The starting design is an antibody Fv that sits across helices and strands of its target, the tRNA-splicing endonuclease subunit Sen15 domain-containing protein from Glomeromycetes. All structures here are predictions, and every verdict on binding is computed from them rather than measured.

Target sequence: MRTMNVISALEQITPFCEKYPQSATHLSQVYLDLTKAKAWKEVKVIEIEPLQRCVIFGNANTETETQIIVPCSSSESWSIERITLLFSSLQSFLNKPSYKSVTLAITFPDSTVVYYKVHEGIVPPTNNCVG

Starting design: VH: QVQLTESGPGLVAPSQSLSITCTVSGFSLTRYGVHWVRQPPGKGLEWLVVIRAGGSTVYNSALKSRLSISKDNSKSQVFLKMNSLQTDDTAMYYCARSSIMDYWGQGTTLTVSS VL: DIELTQSPATLSVTPGDSVSLSCRASQSVRYVLHWYQQKSHESPRLLIKYADDLESGIPSRFSGSGSGTDFTLSINSVETEDFGMYFCQQGWYDPYTFGGGTKLEIK

Computed backbone of the complex, before any changes:
């Protein structure tokens, strides 16, 4: 039962995983955590080509503002330059000026996912996504 | 500041081969791919091919035997080649930035006529 | 390949009217459906991405809705600059495909 649900959920993102195979594992882990564990209803995977990855737009219910979730590996380094590129790349998807933050979804080898909010222009903590 | 510009021969005889160049600026071909789309006069849009940032390609199923795409990242150029041209290949040819075609060139007209 | 059927083929309206354009896919394309505007003698312009996400710089009178196989582009209070062709495009299945277009013209 649960195995069939996981397979069905992963089919929803297969085209994105095929396009960005280096990030496929953590995209899949975060997608499943959001859709199955946290039961988010409206989840969209959006390609961010300059970063060669996908992000997830969604919310826990239709009454909350859309959240922007960035799946990444715990071994990944997020410099100020990469954070700046992330925000500038998202401008076309952020038509609402009130969106000044994203949430990093940090995946670990043991399948743990940790969520960390990052604001535009704020320097990330030294332990953020540094492998 | 993102710009794409197509250049091609304009007029070509049937059975010849075509080479069209898309020159891009304001972004890197190591970060974005490029699509080709054509539009016959008075008709709709037909998607032809994409070359992605990493070099992978996907072709229109009906045309893949006649199409090839390549790029030169250092020159910011994408090249479309089409063999065995026929009169129904007459169209405006556009290049557009991947993955969602958010920026388009002005297009270049290809006329295939004897 | 996925067929996208746009209807109606032509819409004749007076500026100020509100309109809806339909795009129907032969199979579910989830939410990966984009809308483009093409004015006479111009290149296509992206309006709506991922069914309902308005592209930066596009007026708020444009909106998109739908998922799966049925999609709608809505224009609230059409302006004279809005006349032209509208195309939908799916990006879920390879190869990508466009709909046949809807022409929006002045009545």
């Amino acid at each position: 039962m649960r195995t069939m649900n996981v397979i069905s959920a992963l089919e929803q993102i297969t085209p994105f995983c095929e396009k960005y195979p280096q990030s496929a594992t953590h995209l899949s882990q975060v997608y499943l955590d959001l859709t199955k564990a946290k039961a988010w209803k409206e989840v969209k995977v959006i390609e961010i080509e300059p970063l060669q990855r996908c992000v997830i737009f969604g919310n826990a219910n239709t009454e909350t503002e859309t959240q922007i979730i960035v799946p990444c590996s715990s071994s990944e380094s997020w410099s100020i330059e990469r954070i700046t590129l992330l925000f500038s790349s998202l401008q076309s998807f952020l038509n609402k000026p009130s969106y000044k933050s994203v949430t990093l979804a940090i995946t670990f080898p043991d399948s743990t996912v940790v969520y960390y909010k990052v604001h535009e222009g704020i320097v990330p903590p030294t332990n953020n996504c540094v492998g | 500041q993102v710009q794409l510009t197509e250049s091609g021969p304009g007029l070509v005889a049937p059975s010849q081969s075509l080479s069209i160049t898309c020159t891009v600026s304001g972004f890197s071909l190591t970060r974005y791919g490029v699509h080709w789309v054509r539009q016959p006069p008075g008709k709709g849009l037909e998607w032809l091919v994409v070359i992605r940032a990493g070099g992978s390609t996907v072709y229109n199923s009906a045309l893949k035997s006649r199409l090839s795409i390549s790029k030169d990242n250092s020159k910011s150029q994408v090249f479309l080649k089409m063999n065995s041209l026929q009169t129904d290949d007459t169209a405006m040819y556009y290049c557009a930035r991947s993955s969602i075609m958010d920026y388009w060139g002005q297009g270049t007209t290809l006329t295939v006529s004897s | 390949d996925i067929e996208l059927t746009q209807s109606p083929a032509t819409l004749s309206v007076t500026p100020g009217d509100s309109v809806s354009l339909s795009c129907r896919a032969s199979q579910s394309v989830r939410y990966v459906l984009h809308w483009y505007q093409q004015k006479s003698h111009e290149s296509p312009r992206l309006l709506i991405k991922y069914a309902d996400d308005l592209e930066s710089g596009i007026p708020s009178r444009f909106s998109g809705s739908g998922s799966g196989t049925d999609f709608t582009l809505s224009i609230n209070s059409v302006e004279t600059e809005d006349f032209g062709m509208y195309f939908c495009q799916q990006g879920w299945y390879d190869p990508y495909t466009f709909g046949g277009g809807t022409k929006l013209e002045i009545k």

Numbering runs sequentially along each chain. Binder residues carry HC (heavy chain) or LC (light chain), and all others belong to the target. Each trial mutates the template, meaning the best design up to that point.

The heavy chain surrounds target Glu49 and Pro50. HC Gly33, HC Ser98 and HC Ser99 hydrogen-bond to Glu49, while HC Arg31 and HC Tyr32 rest against Pro50. The light chain meets the target strand from Lys44 to Ile46 through LC Tyr31, LC Tyr50 and LC Asp52, and LC Trp92 covers a helical patch at Gln12, Pro15 and Phe16. Target Lys19 lies between the chains, next to HC Arg52 and hydrogen-bonded to LC Tyr96.

Trial 1 is LC K49R + LC A51E. LC Lys49, in the framework, only grazes target Phe93, and LC Ala51, in CDR-L2, has no stable contact. Compared with the template, the variant is predicted to bind better, and both mutations are kept. LC Arg49 hydrogen-bonds to the Phe93 backbone, and LC Glu51 forms a salt bridge with Lys44. Arginine's reach and the added charge pairing could both help, though this trial cannot separate them.

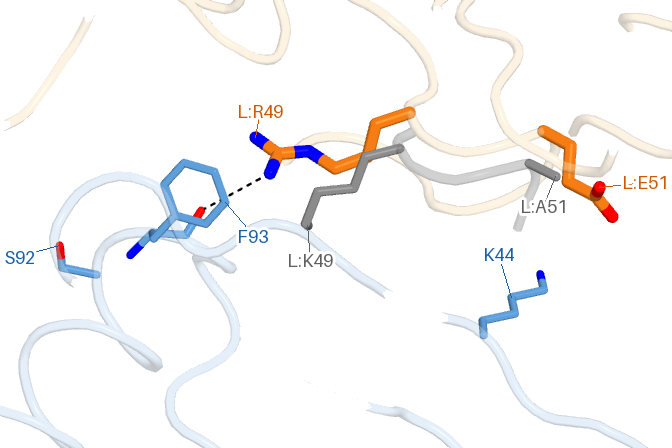
LC K49R + LC A51E with target Lys44, Ser92 and Phe93, showing old side chains in gray, new ones in orange and target residues in blue. Each close-up shows one of several predicted models, with close polar atoms joined by dashes; only those that persist from model to model count as bonds in the text.

Trial 2 is HC R52D. HC Arg52, in CDR-H2, lies against target Lys19 although both are positive. The model suggests that this variant may well bind far less tightly than the template, and it is dropped. It cannot be placed reliably on the target, so there are no new contacts to read. An acid beside a lysine looks attractive, but the long arginine side chain may supply a fit that short aspartate cannot.

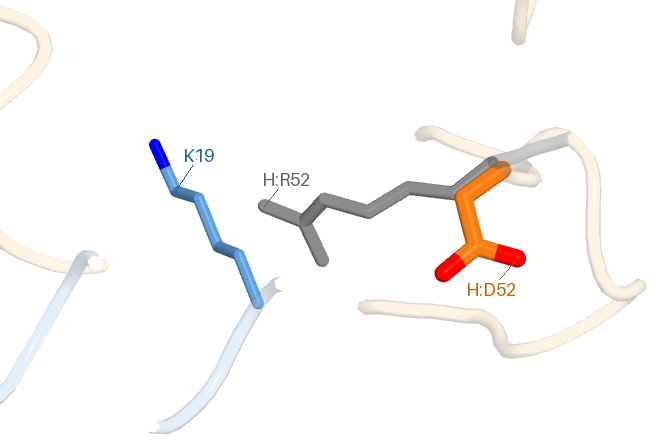
HC R52D near target Lys19, with the variant laid onto the template's pose.

Trial 3 is HC R31S + HC R52K. HC Arg31, in CDR-H1, rests on target Pro50 and hydrogen-bonds to its backbone and to Ser89, while HC Arg52 adjoins Lys19. With these mutations, the binder appears in the prediction to bind less tightly, so the template stands. HC Ser31 still touches Pro50 but makes neither hydrogen bond, and HC Lys52 finds no lasting partner. The pose shifts, and LC Tyr96 loses its bond to Lys19. Either mutation could be responsible.

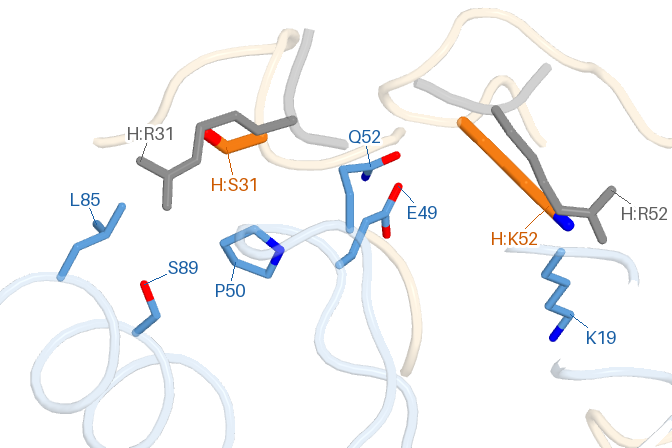
HC R31S + HC R52K with target Lys19, Glu49, Pro50, Gln52, Leu85 and Ser89.

Trial 4 is HC S99G. HC Ser99, in CDR-H3, touches target Glu47 and makes a backbone hydrogen bond to Glu49. Set against the template, its predicted binding is about equal, and the mutation is not kept. HC Gly99 just brushes Glu49, while LC Arg49 gains contact with Leu94. The serine seems dispensable, or its loss is offset elsewhere.

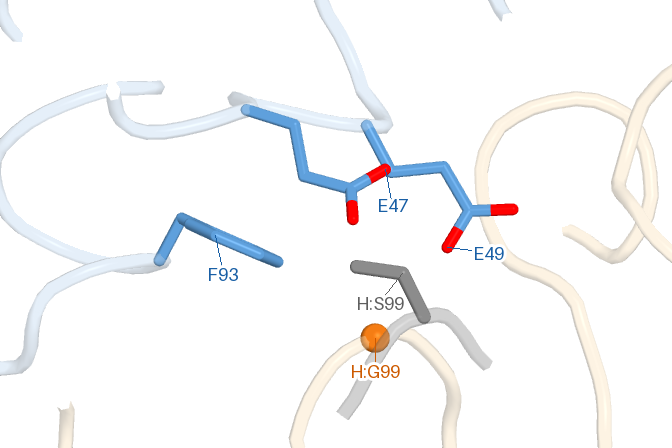
HC S99G with target Glu47, Glu49 and Phe93.

Trial 5 is HC R52Y + LC Y50G. HC Arg52 contacts target Lys19, and LC Tyr50, in CDR-L2, leans on Ile46. This variant is expected to bind much less tightly than the template and is discarded. No dependable bound structure emerges. Glycine strips a ring from a hydrophobic contact, and tyrosine may fit poorly beside Lys19, but their shares of the loss are unknown.

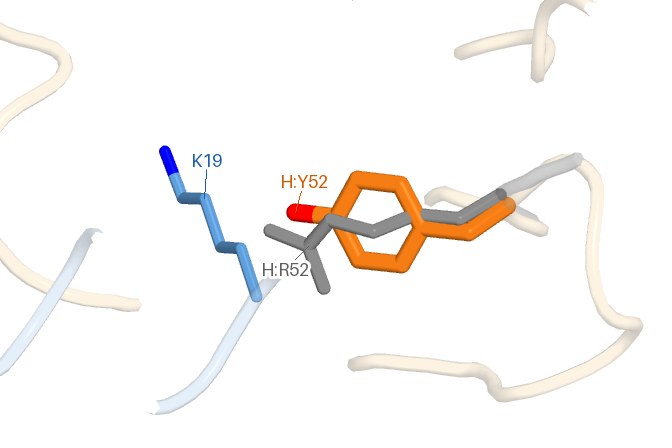
HC R52Y near target Lys19, with the variant laid onto the template's pose.

Trial 6 is HC I100Y + LC E55V. In the template, neither HC Ile100, in CDR-H3, nor LC Glu55, in CDR-L2, holds a steady target contact. With the pair, the binder appears to bind more tightly in the model, and both mutations enter the template. HC Tyr100 lightly touches Glu47 and Phe93, while LC Val55 remains out of contact. LC Arg49 trades its Phe93 backbone bond for contact and hydrogen bonds with Ser92, and HC Tyr32 leaves Phe93. The gain may come from this local rearrangement, and cannot be assigned to one mutation.

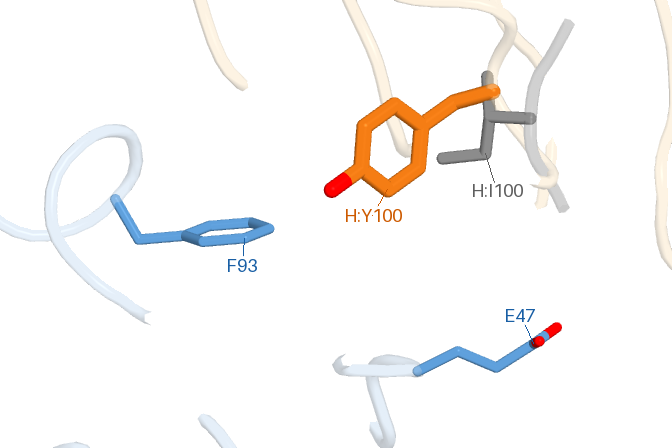
HC I100Y with target Glu47 and Phe93.

Trial 7 is HC R52N + LC L54G. HC Arg52 sits close to target Lys19, and LC Leu54, in CDR-L2, skims Lys96. The comparison predicts far worse binding than the template's, and neither mutation is kept. HC Asn52 hardly reaches Lys19, and LC Gly54 makes a backbone hydrogen bond to Asn95. The pose moves, and LC Arg49 loses its hold on Ser92. Acidic, basic, aromatic and neutral polar replacements for HC Arg52 have now all appeared in poorer designs. This suggests that arginine's shape matters more than charge, although only aspartate was tried alone.

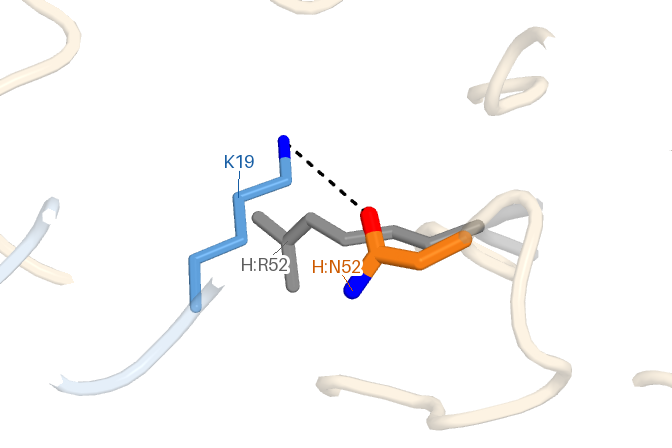
HC R52N with target Lys19.

Trial 8 is HC Y32L + HC S99Y. HC Tyr32, in CDR-H1, lies over target Glu49 and Pro50, and the HC Ser99 backbone bonds to Glu49. By the model's estimate, the variant may well bind far less tightly, leaving the template unchanged. Its position on the target is too uncertain to interpret. Removing one ring and adding another could each disturb the fit around Glu49.

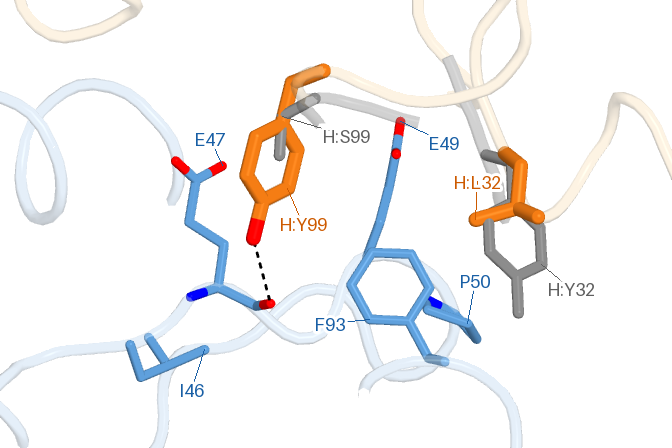
HC Y32L + HC S99Y with target Ile46, Glu47, Glu49, Pro50 and Phe93.

Trial 9 is LC E51W + LC W92S. LC Glu51 forms the salt bridge with target Lys44, and LC Trp92, in CDR-L3, covers Gln12, Pro15 and Phe16. With these changes, predicted binding is much weaker, and both are dropped. The model settles on no trustworthy complex. Tryptophan cannot form the salt bridge, and serine is probably too small to cover the helical patch, so either loss might account for the result.

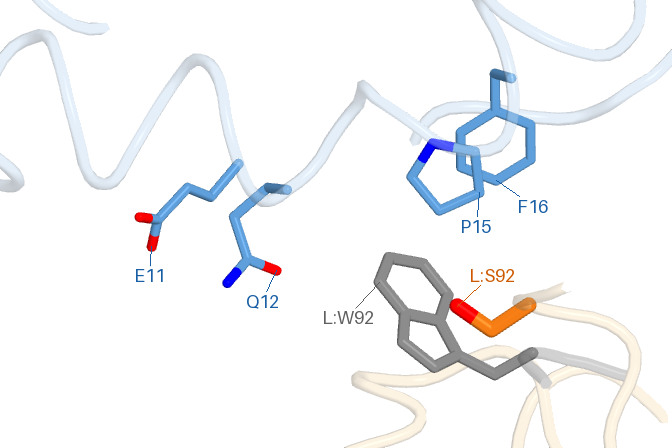
LC W92S with target Glu11, Gln12, Pro15 and Phe16.

Trial 10 is HC Y100I + LC R49K, restoring two starting residues. HC Tyr100 grazes target Glu47 and Phe93, while LC Arg49 touches Ser92 and Phe93 and hydrogen-bonds to Ser92. Against the template, the computed binding is worse, so tyrosine and arginine stay. HC Ile100 has no stable contact, and LC Lys49 engages Phe93 but not Ser92. Hydrogen bonds to Glu47, Glu49 and Gln52 are lost elsewhere, though HC Ala53 gains one to Glu49. At least one of the two larger residues seems to contribute.

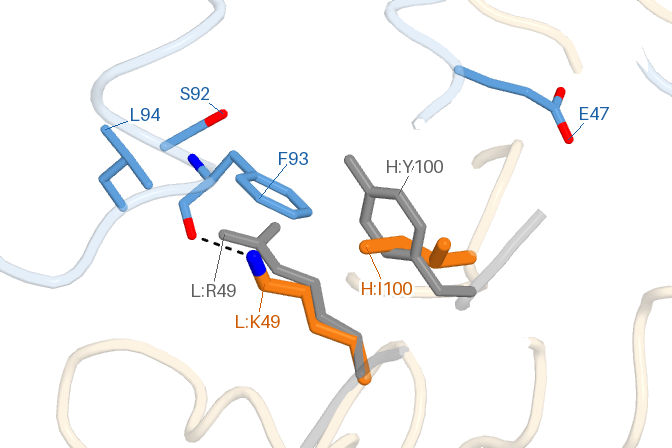
HC Y100I + LC R49K with target Glu47, Ser92, Phe93 and Leu94.

Trial 11 is HC Y32L, changing the residue that lies over target Glu49 and Pro50. Taken alone, this mutation is predicted to leave the binder far weaker than the template, and it is not kept. Again no reliable pose is found. The flat tyrosine ring probably suits the proline in a way branched leucine does not. This mutation could explain trial 8 by itself, leaving the effect of HC S99Y unknown.

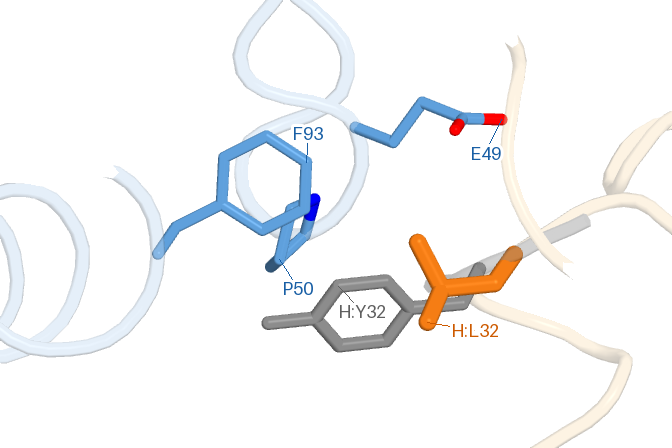
HC Y32L with target Glu49, Pro50 and Phe93.

Trial 12 is LC W92H. LC Trp92 spans target Gln12, Pro15 and Phe16. With histidine here, the binder appears to bind more tightly in the prediction, and this becomes the template. LC His92 keeps Pro15 and Phe16 but releases Gln12, and LC Arg30 moves its hydrogen bond from the Gln12 side chain to the backbone. HC Thr30 replaces HC Arg31 in bonding to Gln52, HC Arg52 regains contact with Lys19, and LC Arg49 loses its Ser92 backbone bond. A smaller ring may cover the patch while letting nearby loops settle better.

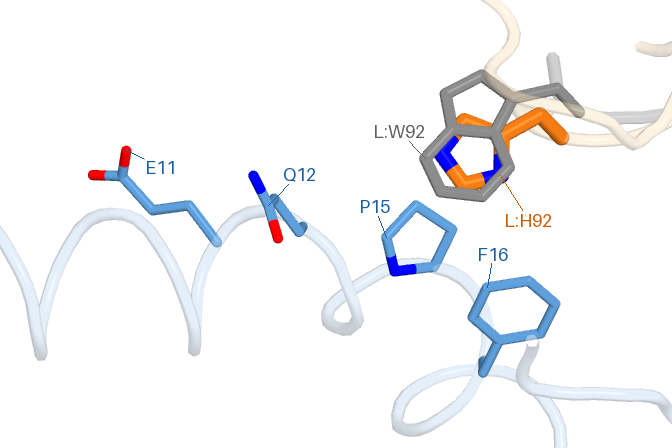
LC W92H with target Glu11, Gln12, Pro15 and Phe16.

Trial 13 is HC S99D + LC D52T. HC Ser99 hydrogen-bonds to target Glu47 and, through its backbone, to Glu49. LC Asp52, in CDR-L2, now only brushes Lys44. Its predicted binding is judged far worse than the template's, and the pair is dropped. HC Asp99 gains a salt bridge with Lys19 but sits close to both glutamates, while LC Thr52 still grazes Lys44. Contacts with Pro15, Phe16 and Gln52 are lost elsewhere. Repulsion plausibly outweighs the new bridge, though removing the light-chain acid may also matter.

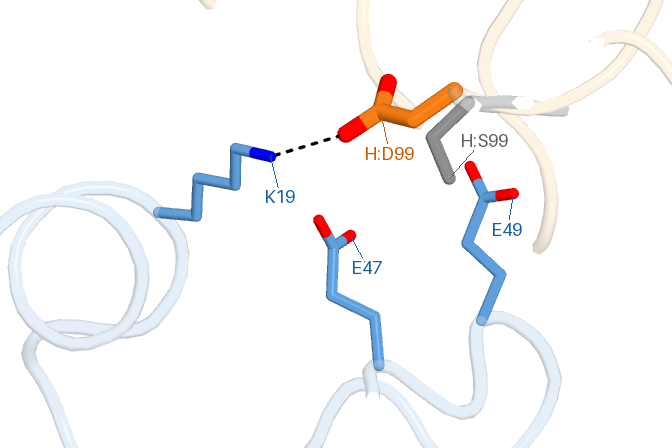
HC S99D with target Lys19, Glu47 and Glu49.

Trial 14 is HC T30S + HC G33T, both in CDR-H1. The HC Thr30 backbone bonds to target Gln52, and the HC Gly33 backbone to Glu49. In the model, this variant may well bind about as tightly as the template, which is retained. HC Thr33 preserves the Glu49 bond, and HC Arg31 takes over Gln52 as HC Ser30 disengages. LC Arg49 moves its hydrogen bonding from Phe93 to Ser92, and HC Tyr100 and LC Tyr50 leave Phe93. Backbone bonding probably explains the tolerance, since it needs no particular side chain.

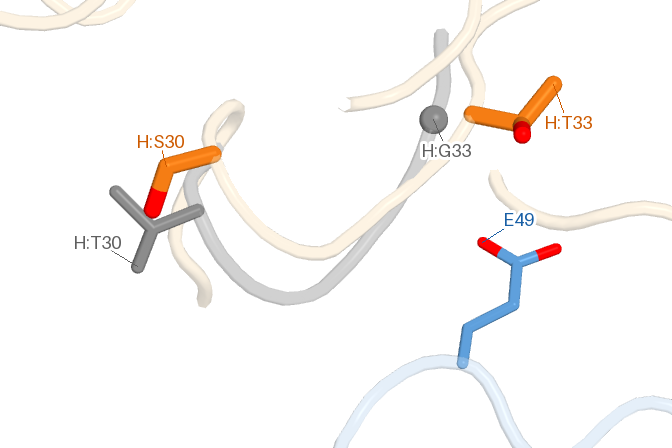
HC T30S + HC G33T with target Glu49.

Trial 15 is LC R30E. LC Arg30, in CDR-L1, touches target Gln12 and hydrogen-bonds to its backbone and to target Tyr31. With glutamate, the binder is predicted to bind about as tightly, and the template stays. LC Glu30 still touches Gln12, LC His92 picks up the bond to its backbone, and HC Thr30 loses Gln52. With a neighbor able to step in, charge here seems to matter little.

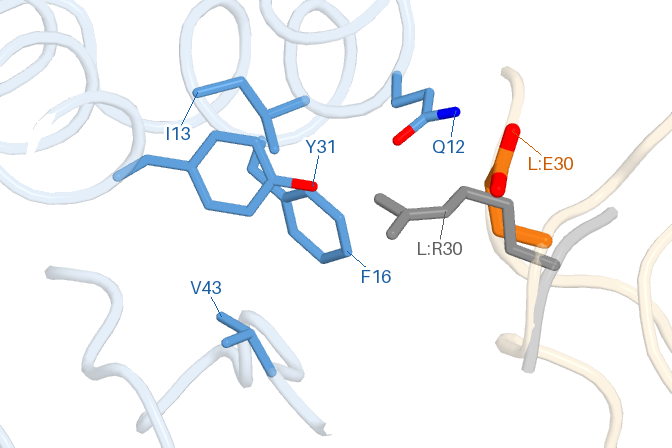
LC R30E with target Gln12, Ile13, Phe16, Tyr31 and Val43.

The best design comes from trial 12 and carries HC I100Y + LC K49R + LC A51E + LC E55V + LC W92H. It is predicted to bind far better than the start, with a confidently modelled interface.

Final design: VH: QVQLTESGPGLVAPSQSLSITCTVSGFSLTRYGVHWVRQPPGKGLEWLVVIRAGGSTVYNSALKSRLSISKDNSKSQVFLKMNSLQTDDTAMYYCARSSYMDYWGQGTTLTVSS VL: DIELTQSPATLSVTPGDSVSLSCRASQSVRYVLHWYQQKSHESPRLLIRYEDDLVSGIPSRFSGSGSGTDFTLSINSVETEDFGMYFCQQGHYDPYTFGGGTKLEIK

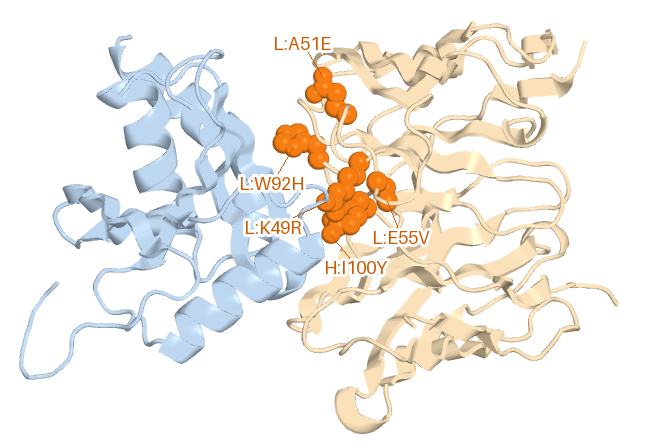
The whole final complex, with the target in pale blue, the binder in pale orange and side chains that differ from the start as orange spheres.

For this target, the predictions favor a binder that surrounds Glu49 with hydrogen bonds from HC Gly33, HC Ser98 and HC Ser99, and covers Glu49 and Pro50 with the ring of HC Tyr32. They favor arginine at HC 52 beside Lys19, despite the like charges. On the light chain, they prefer histidine to tryptophan at LC 92 against Pro15 and Phe16, and the best design keeps LC Tyr31 and LC Tyr50 along the strand. An acid at LC 51 facing Lys44, and LC Arg49 with HC Tyr100 near Ser92 and Phe93, are also favored, though each was tested only alongside other mutations.

HC 30, HC 33 and LC 30 seem to tolerate the changes tried, and HC 99 accepts serine or glycine. The clearest things to avoid are leucine at HC 32 and aspartate at HC 52. On weaker evidence from paired mutations, the predictions also disfavor other replacements of HC Arg52, an acid at HC 99 beside the target's glutamates, and loss of the ring at LC 50 or LC 92.